Tuning a minibinder against an archaeal JAB domain

The target is a JAB domain-containing protein from Archaea. The site combines a helical face, an exposed strand, and a stretch of strand and loop carrying several hydrophobic side chains.

Target sequence: MWKIEKKLFLEILNTTKQLYPKEFLCFLGGNKQKQEITEFVFIPNKSNENSVYFQEQDIPFDENIIGTIHSHPSYSNLYPSKADKKIFQKYFINIIISFPFGENDYKAYNQKSEEINIQFI

Starting binder, 91 residues: MKLSELSLGELLDMFEEAYKDLKENIKNKEKRKEIIKRIAELGKALLKKAAELDERHFEYVIEFGKALDDYYEDAAKYYEGFDEDKTKKIS

Predicted structure:
């Protein structure tokens, strides 16, 4: 089961609120073998209320990127789009958060876009 | 000097300096990669330090969100006409 510190997750929710109603995206760094999410990696991007565009070449090579987290500004919209599913295939753990960005306003997905559980530590 | 020893304010100042450097070097491929890595390290340090504080109402946490928004807005200005084959979309 993938694990993330609760305090780190809450800080990402707070960060996402500052960008609202634009979509937020960052990458997750950590350890695949231990299933630990330990870092949030911010790369430049262009976003609006519907999409985030980024350059794959801007992802740092040595950051042990294992996942993604991105936001949907629509109320309780925790489900991946077709575009999301294409990106999710590239990463082990993918988190969607949605308005109103409370601590339960999230779902996590594997590479096949199947819902999985995460543990807060 | 270790980033973990810096205050939130010092880390925010360095983050803002780094994205200003990025603006000046956005088309220099090697410098861009270097600066993006530095921005990523500062962002991680900011989040970790904010998460260590029991009082999550520190205005610096909110200020980081605003600085990150500014970073993305500045970056978006310089992405016009860049390589569409390497552009990815999430929605």
């Amino acid at each position: 089961m993938w694990k993330i510190e609760k305090k780190l997750f809450l800080e990402i929710l707070n960060t996402t609120k500052q960008l609202y109603p634009k979509e937020f995206l960052c990458f997750l760094g950590g350890n695949k073998q231990k299933q630990e999410i330990t870092e949030f990696v911010f790369i430049p991007n262009k976003s609006n209320e519907n999409s985030v565009y980024f350059q794959e070449q801007d992802i740092p090579f040595d950051e042990n990127i294992i996942g993604t987290i991105h936001s949907h500004p629509s109320y309780s919209n925790l489900y991946p789009s077709k575009a999301d599913k294409k990106i999710f295939q590239k990463y082990f753990i993918n988190i969607i958060i949605s308005f109103p960005f409370g601590e339960n306003d999230y779902k996590a997905y594997n590479q096949k876009s199947e819902e999985i559980n995460i543990q807060f530590i | 000097m270790k980033l973990s020893e810096l205050s939130l304010g010092e880390l925010l100042d360095m983050f803002e300096e780094a994205y200003k450097d990025l603006k000046e070097n956005i088309k220099n491929k090697e410098k861009r990669k270097e600066i993006i890595k530095r921005i990523a390290e500062l962002g991680k340090a900011l989040l970790k330090k904010a998460a260590e504080l029991d009082e999550r109402h520190f205005e610096y946490v909110i200020e980081f969100g605003k600085a990150l928004d500014d970073y993305y807005e500045d970056a978006a200005k310089y992405y016009e006409g860049f390589d569409e084959d390497k552009t990815k979309k999430i929605s």

The binder lays its second and third helices over target Phe42 and Pro44, while a short strand in its tail pairs with target Val52 and Phe54. All structures and binding effects here are computed, and experiments would have to confirm them. Each candidate adds swaps to the baseline, the best design so far.

The first candidate, Gly43→Asp with Lys86→Gly, leaves the binder's predicted hold far looser. No reliable pose emerges. Gly43, in the second helix, only grazes target Phe42, and a charged side chain may fit poorly there. Glycine at 86 could also slacken the loop whose backbone bonds to target Glu56.

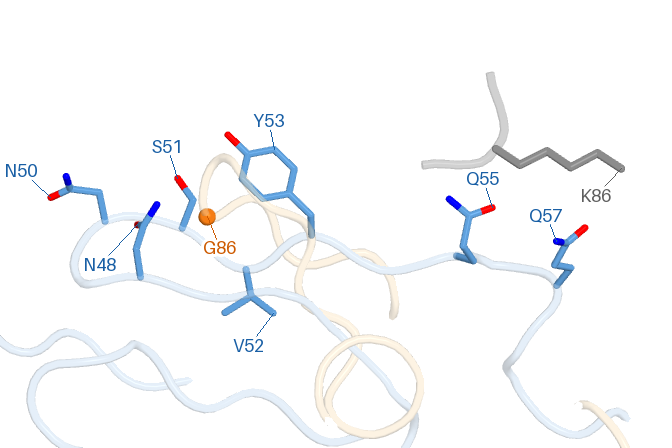
Lys86→Gly, overlaid on the earlier pose near target Tyr53, Gln55 and Gln57, with the old side chain gray, the new one orange and target residues blue. The close-ups each come from a single predicted structure, whose polar contacts are dashed; the discussion ignores those that don't recur across predictions.

With Asp69→Gln and Lys88→Leu, the complex is predicted to be more stable. In the third helix, Gln69 trades a salt bridge to target Lys22 for hydrogen bonds to target Asn45 and Ser47. In the tail strand, Leu88 keeps its contacts with target Phe54 and Glu56, adds Ile87, and removes a positive charge beside target Lys90. Either swap could be responsible, and both enter the baseline.

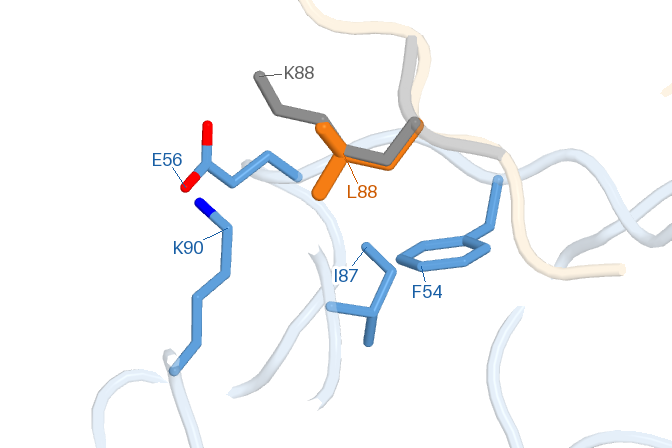
Lys88→Leu among target Phe54, Glu56, Ile87 and Lys90.

Arg56→Leu, Asp83→His and Leu88→Ile produce much weaker predicted binding. The local contacts don't explain it: loop positions 56 and 83 have little or no hold on the target either way, and Ile88 keeps leucine's partners. Elsewhere, the binder's third helix loses contacts with target Gln18 and Phe42.

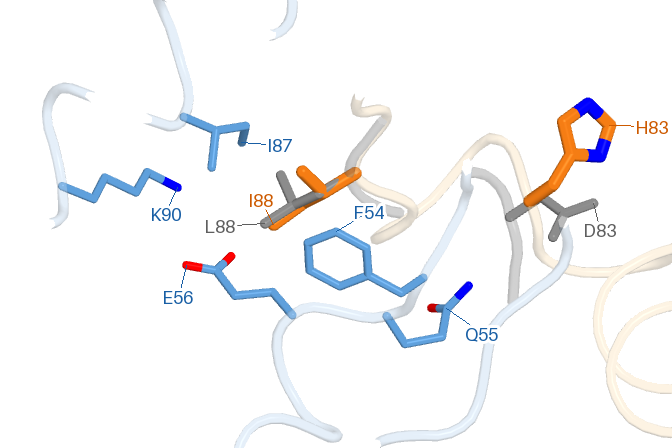
Leu88→Ile and Asp83→His with target Phe54, Gln55, Glu56 and Ile87.

The model suggests that Ala51→Gly with Lys86→Glu loosens binding sharply. Position 51, in the second helix, trades packing against target Glu11 for a backbone hydrogen bond to target Lys7. Glu86 loses the backbone bond to target Glu56 and the packing on Gln57. Two neighboring glutamates may repel, and glycine may weaken the helix.

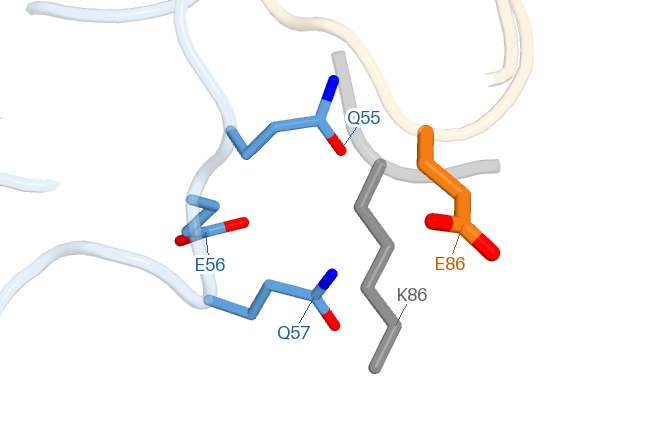
Lys86→Glu beside target Gln55, Glu56 and Gln57.

Phe82→Gln, Asp83→Thr and Leu88→Asn are a predicted loss for binding. Phe82 lies against target Gln55 and bonds to it through the backbone; glutamine hardly reaches it, and Thr83 makes no lasting contact. Asn88 gains a hydrogen bond to target Lys90 but stops packing against Glu56. A polar group may be a poor match for the target's nearby Phe54 and Ile87.

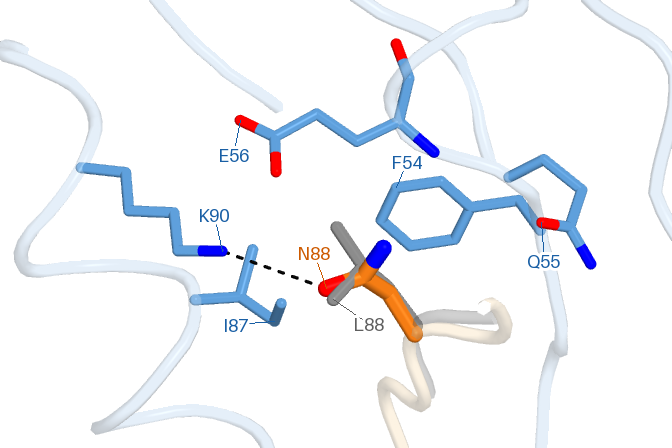
Leu88→Asn with target Phe54, Glu56, Ile87 and Lys90.

For Gln69→Tyr, Tyr72→Phe and Glu73→Arg, all in the third helix, computed binding goes down. Tyr72 touches target Pro44, Asn45, Lys46, Tyr53 and Phe54 and hydrogen-bonds to Gln55. Phenylalanine lacks the hydroxyl and meets only target Leu19 and Asn45. Tyr69 gives up glutamine's hydrogen bonds to lean on target Leu19 and Lys22, while Arg73 finds no steady partner.

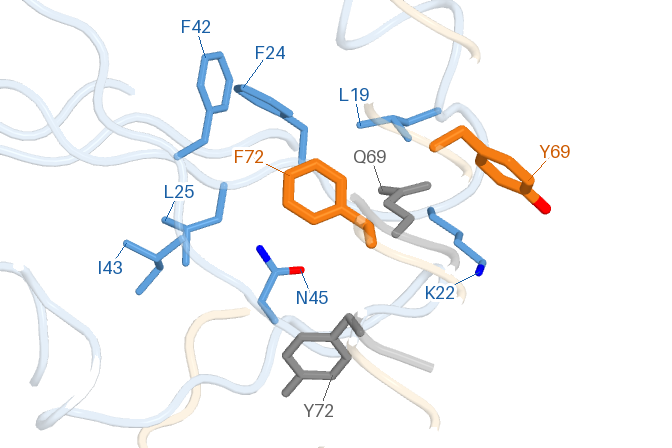
Tyr72→Phe and Gln69→Tyr, with the old binder overlaid on the new pose, near target Leu19, Lys22, Phe42 and Asn45.

Lys44→Glu, Leu47→Pro and Leu88→Met leave the modeled grip far looser, without a dependable pose. Lys44 rests against target Glu39 and Val41, so glutamate would put acid beside acid. Proline is likely to disrupt the second helix where Leu47 covers target Glu11, Ile12 and Phe40. Methionine's own effect cannot be separated from these.

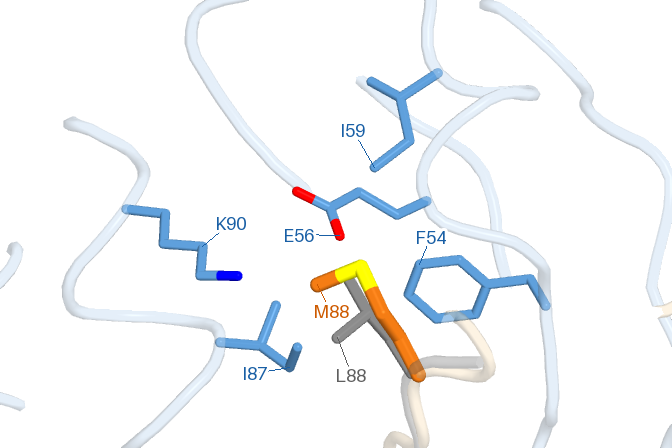
Leu88→Met with target Phe54, Glu56, Ile59, Ile87 and Lys90.

If the binder takes on Phe58→Leu, Thr87→Val and Leu88→Ile, the complex is expected to be less stable. The smaller Leu58, in the third helix, no longer reaches target Gln18. In the tail strand, Val87 still touches target Tyr53 but has no hydroxyl to bond with Gln55. Ile88 retains its contacts, which points tentatively to the other two swaps.

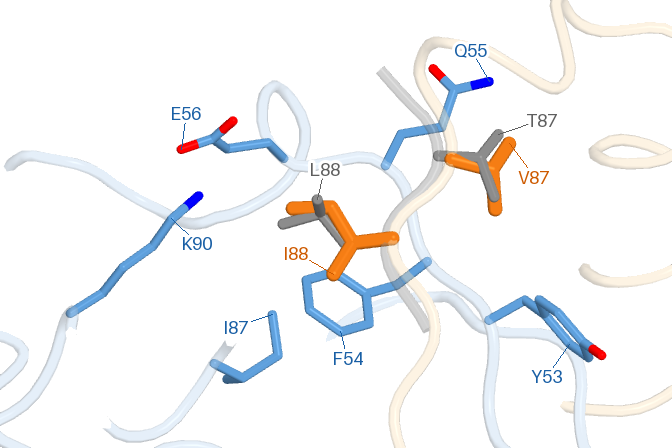
Leu88→Ile and Thr87→Val along target Tyr53, Phe54, Gln55 and Glu56.

Ala40→Tyr, Lys48→Phe and Ile90→Leu yield far weaker computed binding, and the model cannot place the binder with confidence. Tyrosine may be too bulky for the second helix's gap beside target Val41, Phe42 and Pro60. Phe48 cannot form lysine's salt bridge to target Glu39. Leucine also reshapes the tail side chain that nestles among target Leu25, Val52, His70, Asp84 and Ile87.

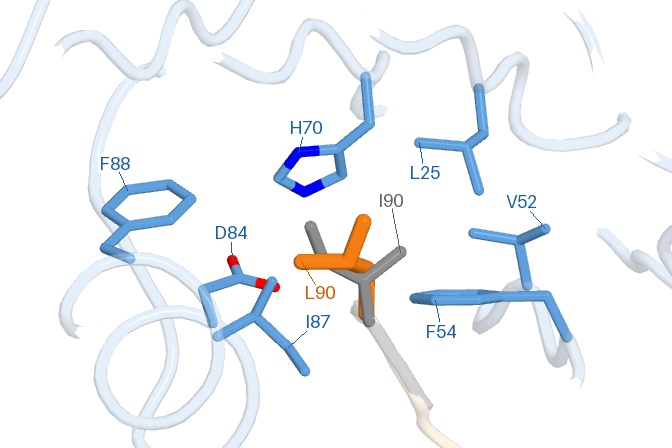
Ile90→Leu among target Leu25, Val52, His70, Asp84 and Ile87.

Modeling indicates that Lys33→Ile, Val61→Met and Leu68→Thr greatly loosen binding. No convincing complex forms. Lys33 merely skims target Gln57, but Val61 and Leu68 both press on target Phe42 from the third helix, with Leu68 also covering Ile43 and Pro44. A longer side chain at 61 and a smaller, polar one at 68 plausibly spoil that hydrophobic fit.

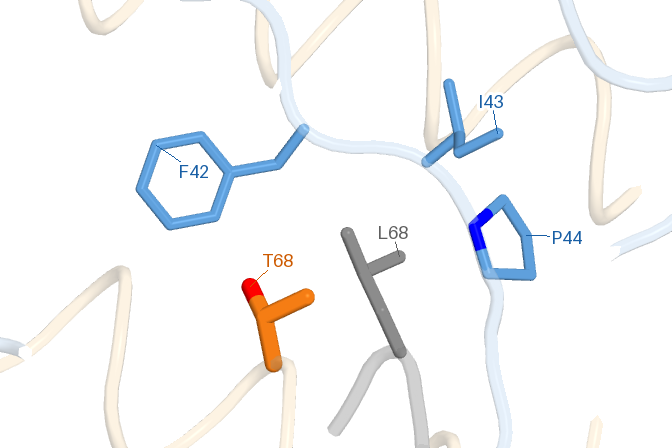
Leu68→Thr against target Phe42, Ile43 and Pro44.

Ala40→Val with Leu88→Ile is roughly neutral for predicted binding, so the baseline stays. Valine reaches target Ile43 and Pro60, and Ile88 keeps the same partners as leucine. Losses elsewhere, including the bond from binder Tyr72 to target Gln55, may offset the added packing. Isoleucine at 88 therefore seems tolerable, at least in this pairing.

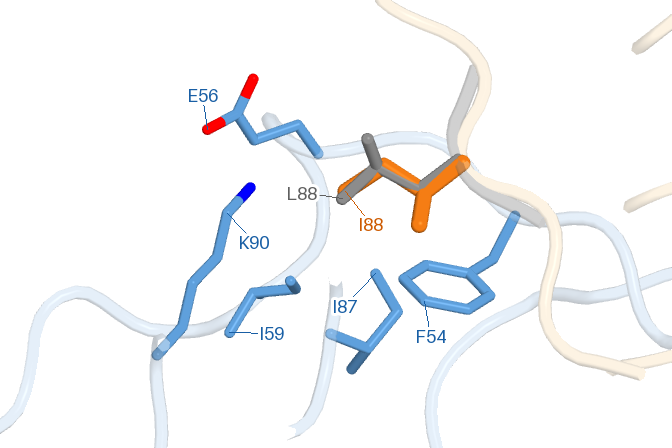
Leu88→Ile with target Phe54, Glu56, Ile59, Ile87 and Lys90.

For Ile39→Asp and Phe58→Leu, predicted binding falls steeply and the pose becomes uncertain. Ile39 has no steady target contact, so aspartate may instead upset the packing of the binder's own second helix. Leu58 again removes the ring that meets target Gln18, though its share of the drop is unknown.

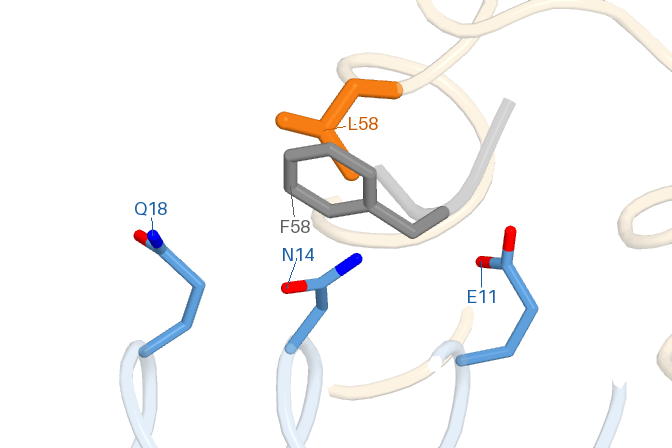
Phe58→Leu, overlaid on the earlier pose, near target Glu11, Asn14 and Gln18.

Tyr72→Leu and Leu88→Lys make the predicted hold much looser. Leu72 only brushes target Ile43 and Asn45, abandoning tyrosine's broad packing and its hydrogen bond. Lys88 loses target Ile87 and brings positive charge back beside target Lys90. Both changes look unfavorable.

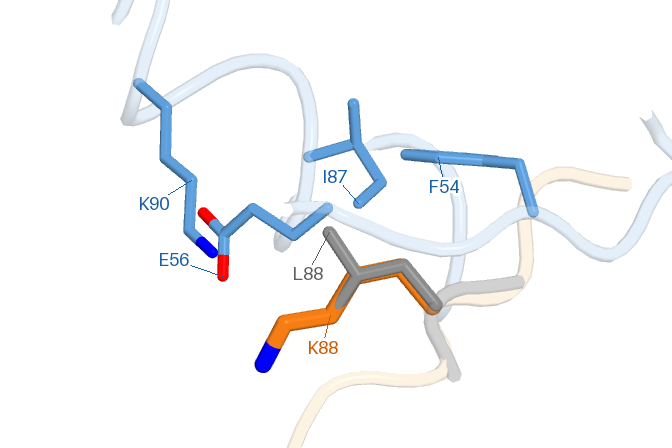
Leu88→Lys beside target Phe54, Glu56, Ile87 and Lys90.

Given Ala40→Val, Lys44→Arg and Gly65→Val, the modeled complex becomes far more stable. Val40 again meets target Ile43 and Pro60. Arg44 keeps target Val41 and forms salt bridges to both Glu39 and Asp62, a span suited to its broad charged tip. In the third helix, Val65 packs against target Phe24 and Phe42, where glycine made no steady contact. Since Val40 brought no net gain in its earlier pairing, the other two may matter more, but neither is tested alone. All three join the baseline.

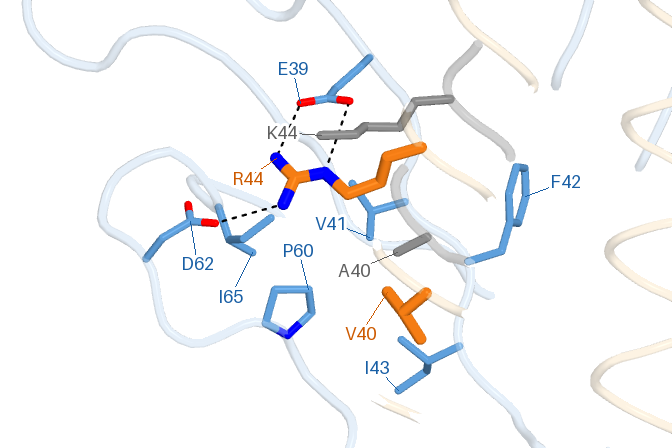
Lys44→Arg and Ala40→Val with target Glu39, Val41, Ile43, Pro60 and Asp62.

Lys48→Val and His57→Phe produce essentially unaltered predicted binding and are not kept. In this baseline Lys48 already makes only glancing contact with target Glu39, as does valine. Phe57, in the third helix, exchanges a hydrogen bond to target Glu11 for packing against Glu11 and Phe40, apparently an even trade.

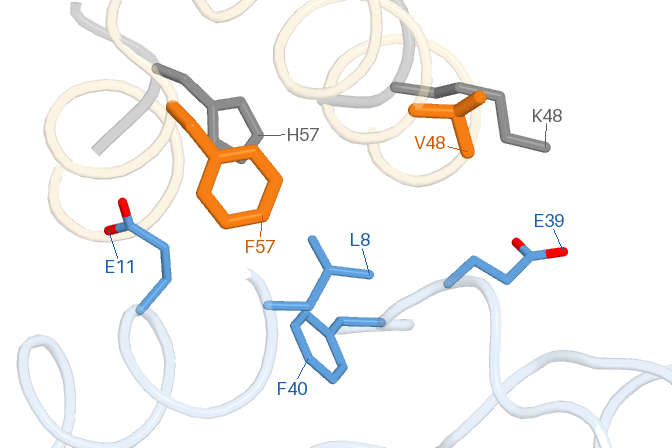
His57→Phe and Lys48→Val near target Leu8, Glu11, Glu39 and Phe40.

The computed complex suggests that Glu73→His with Ile90→Met loosens binding. His73 adds hydrogen bonds to the target backbone at Pro44 and Asn45. Met90 keeps its backbone pairing and reaches target Phe88, but stops packing against Val52 and Asp84, perhaps fitting the pocket less well than branched isoleucine. Binder Leu47 and Val61 also lose target Phe42.

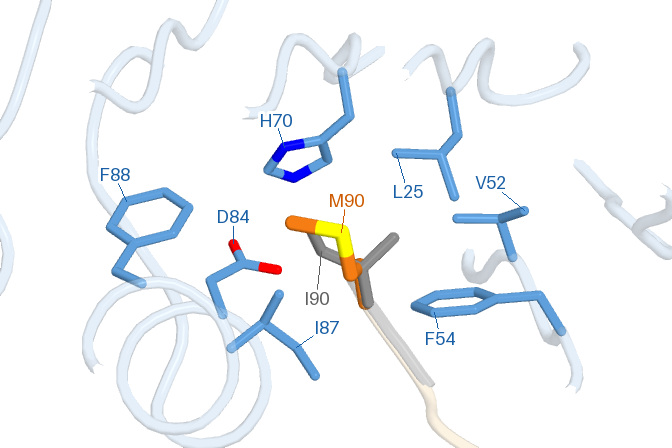
Ile90→Met among target Leu25, Val52, His70, Asp84, Ile87 and Phe88.

Val40→Asn with Tyr72→Phe is a large predicted loss. Asn40 bonds to the backbone of target Phe42 and touches Val41, but gives up Ile43 and Pro60. Phe72 settles on target Phe42, Ile43 and Pro44, away from Tyr53, Phe54 and Gln55. Every replacement of Tyr72 loses the Gln55 bond, suggesting that the hydroxyl helps position the ring, although other swaps always accompany it.

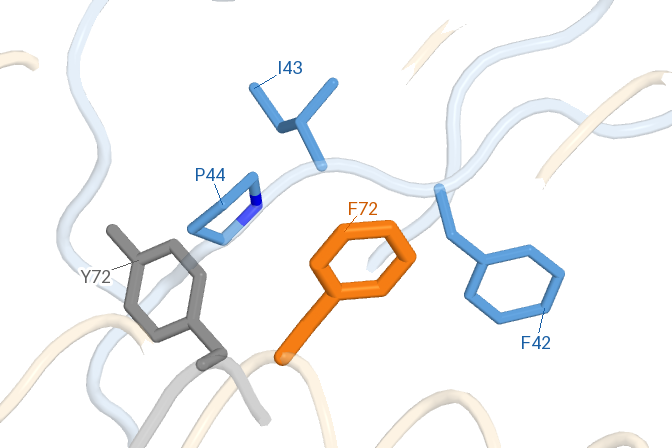
Tyr72→Phe, with the old binder overlaid on the new pose, beside target Phe42, Ile43 and Pro44.

The best design overall carries Ala40→Val, Lys44→Arg, Gly65→Val, Asp69→Gln and Lys88→Leu. It is predicted to bind far better than the start, with a confidently modeled interface.

Its sequence: MKLSELSLGELLDMFEEAYKDLKENIKNKEKRKEIIKRIVELGRALLKKAAELDERHFEYVIEFVKALQDYYEDAAKYYEGFDEDKTLKIS

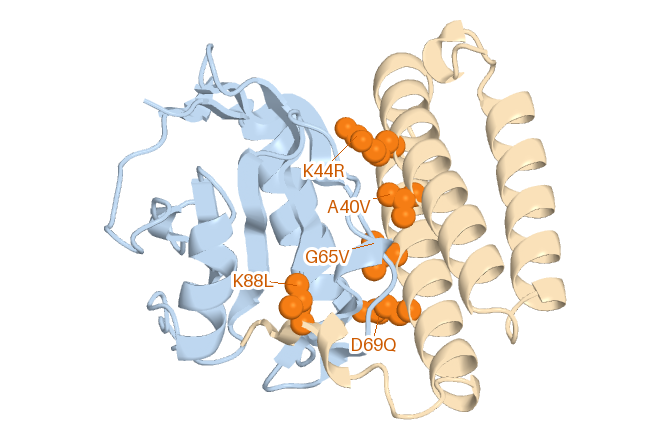
The whole final complex, with the target pale blue, the binder pale orange and side chains that differ from the start as orange spheres.

For this target, the predictions favor close hydrophobic cover over its Phe42, Ile43 and Pro44, supplied by binder Val40, Leu47, Val61, Phe64, Val65 and Leu68. Around that patch they favor binder Arg44 between target Glu39 and Asp62, Gln69 bonding to target Asn45 and Ser47, Tyr72 reaching target Gln55, and the ring of Phe58 against the target helix at Gln18. The tail does best with its backbone pairing intact, a hydroxyl at 87, leucine or possibly isoleucine at 88, and isoleucine in the pocket at 90.

The predictions argue against acids facing target Glu39 or Glu56, lysine beside target Lys90, bulky or polar side chains at binder position 40, and proline or added charge at tightly packed spots in the second helix. Because the swaps come in groups, each single-position preference remains an inference.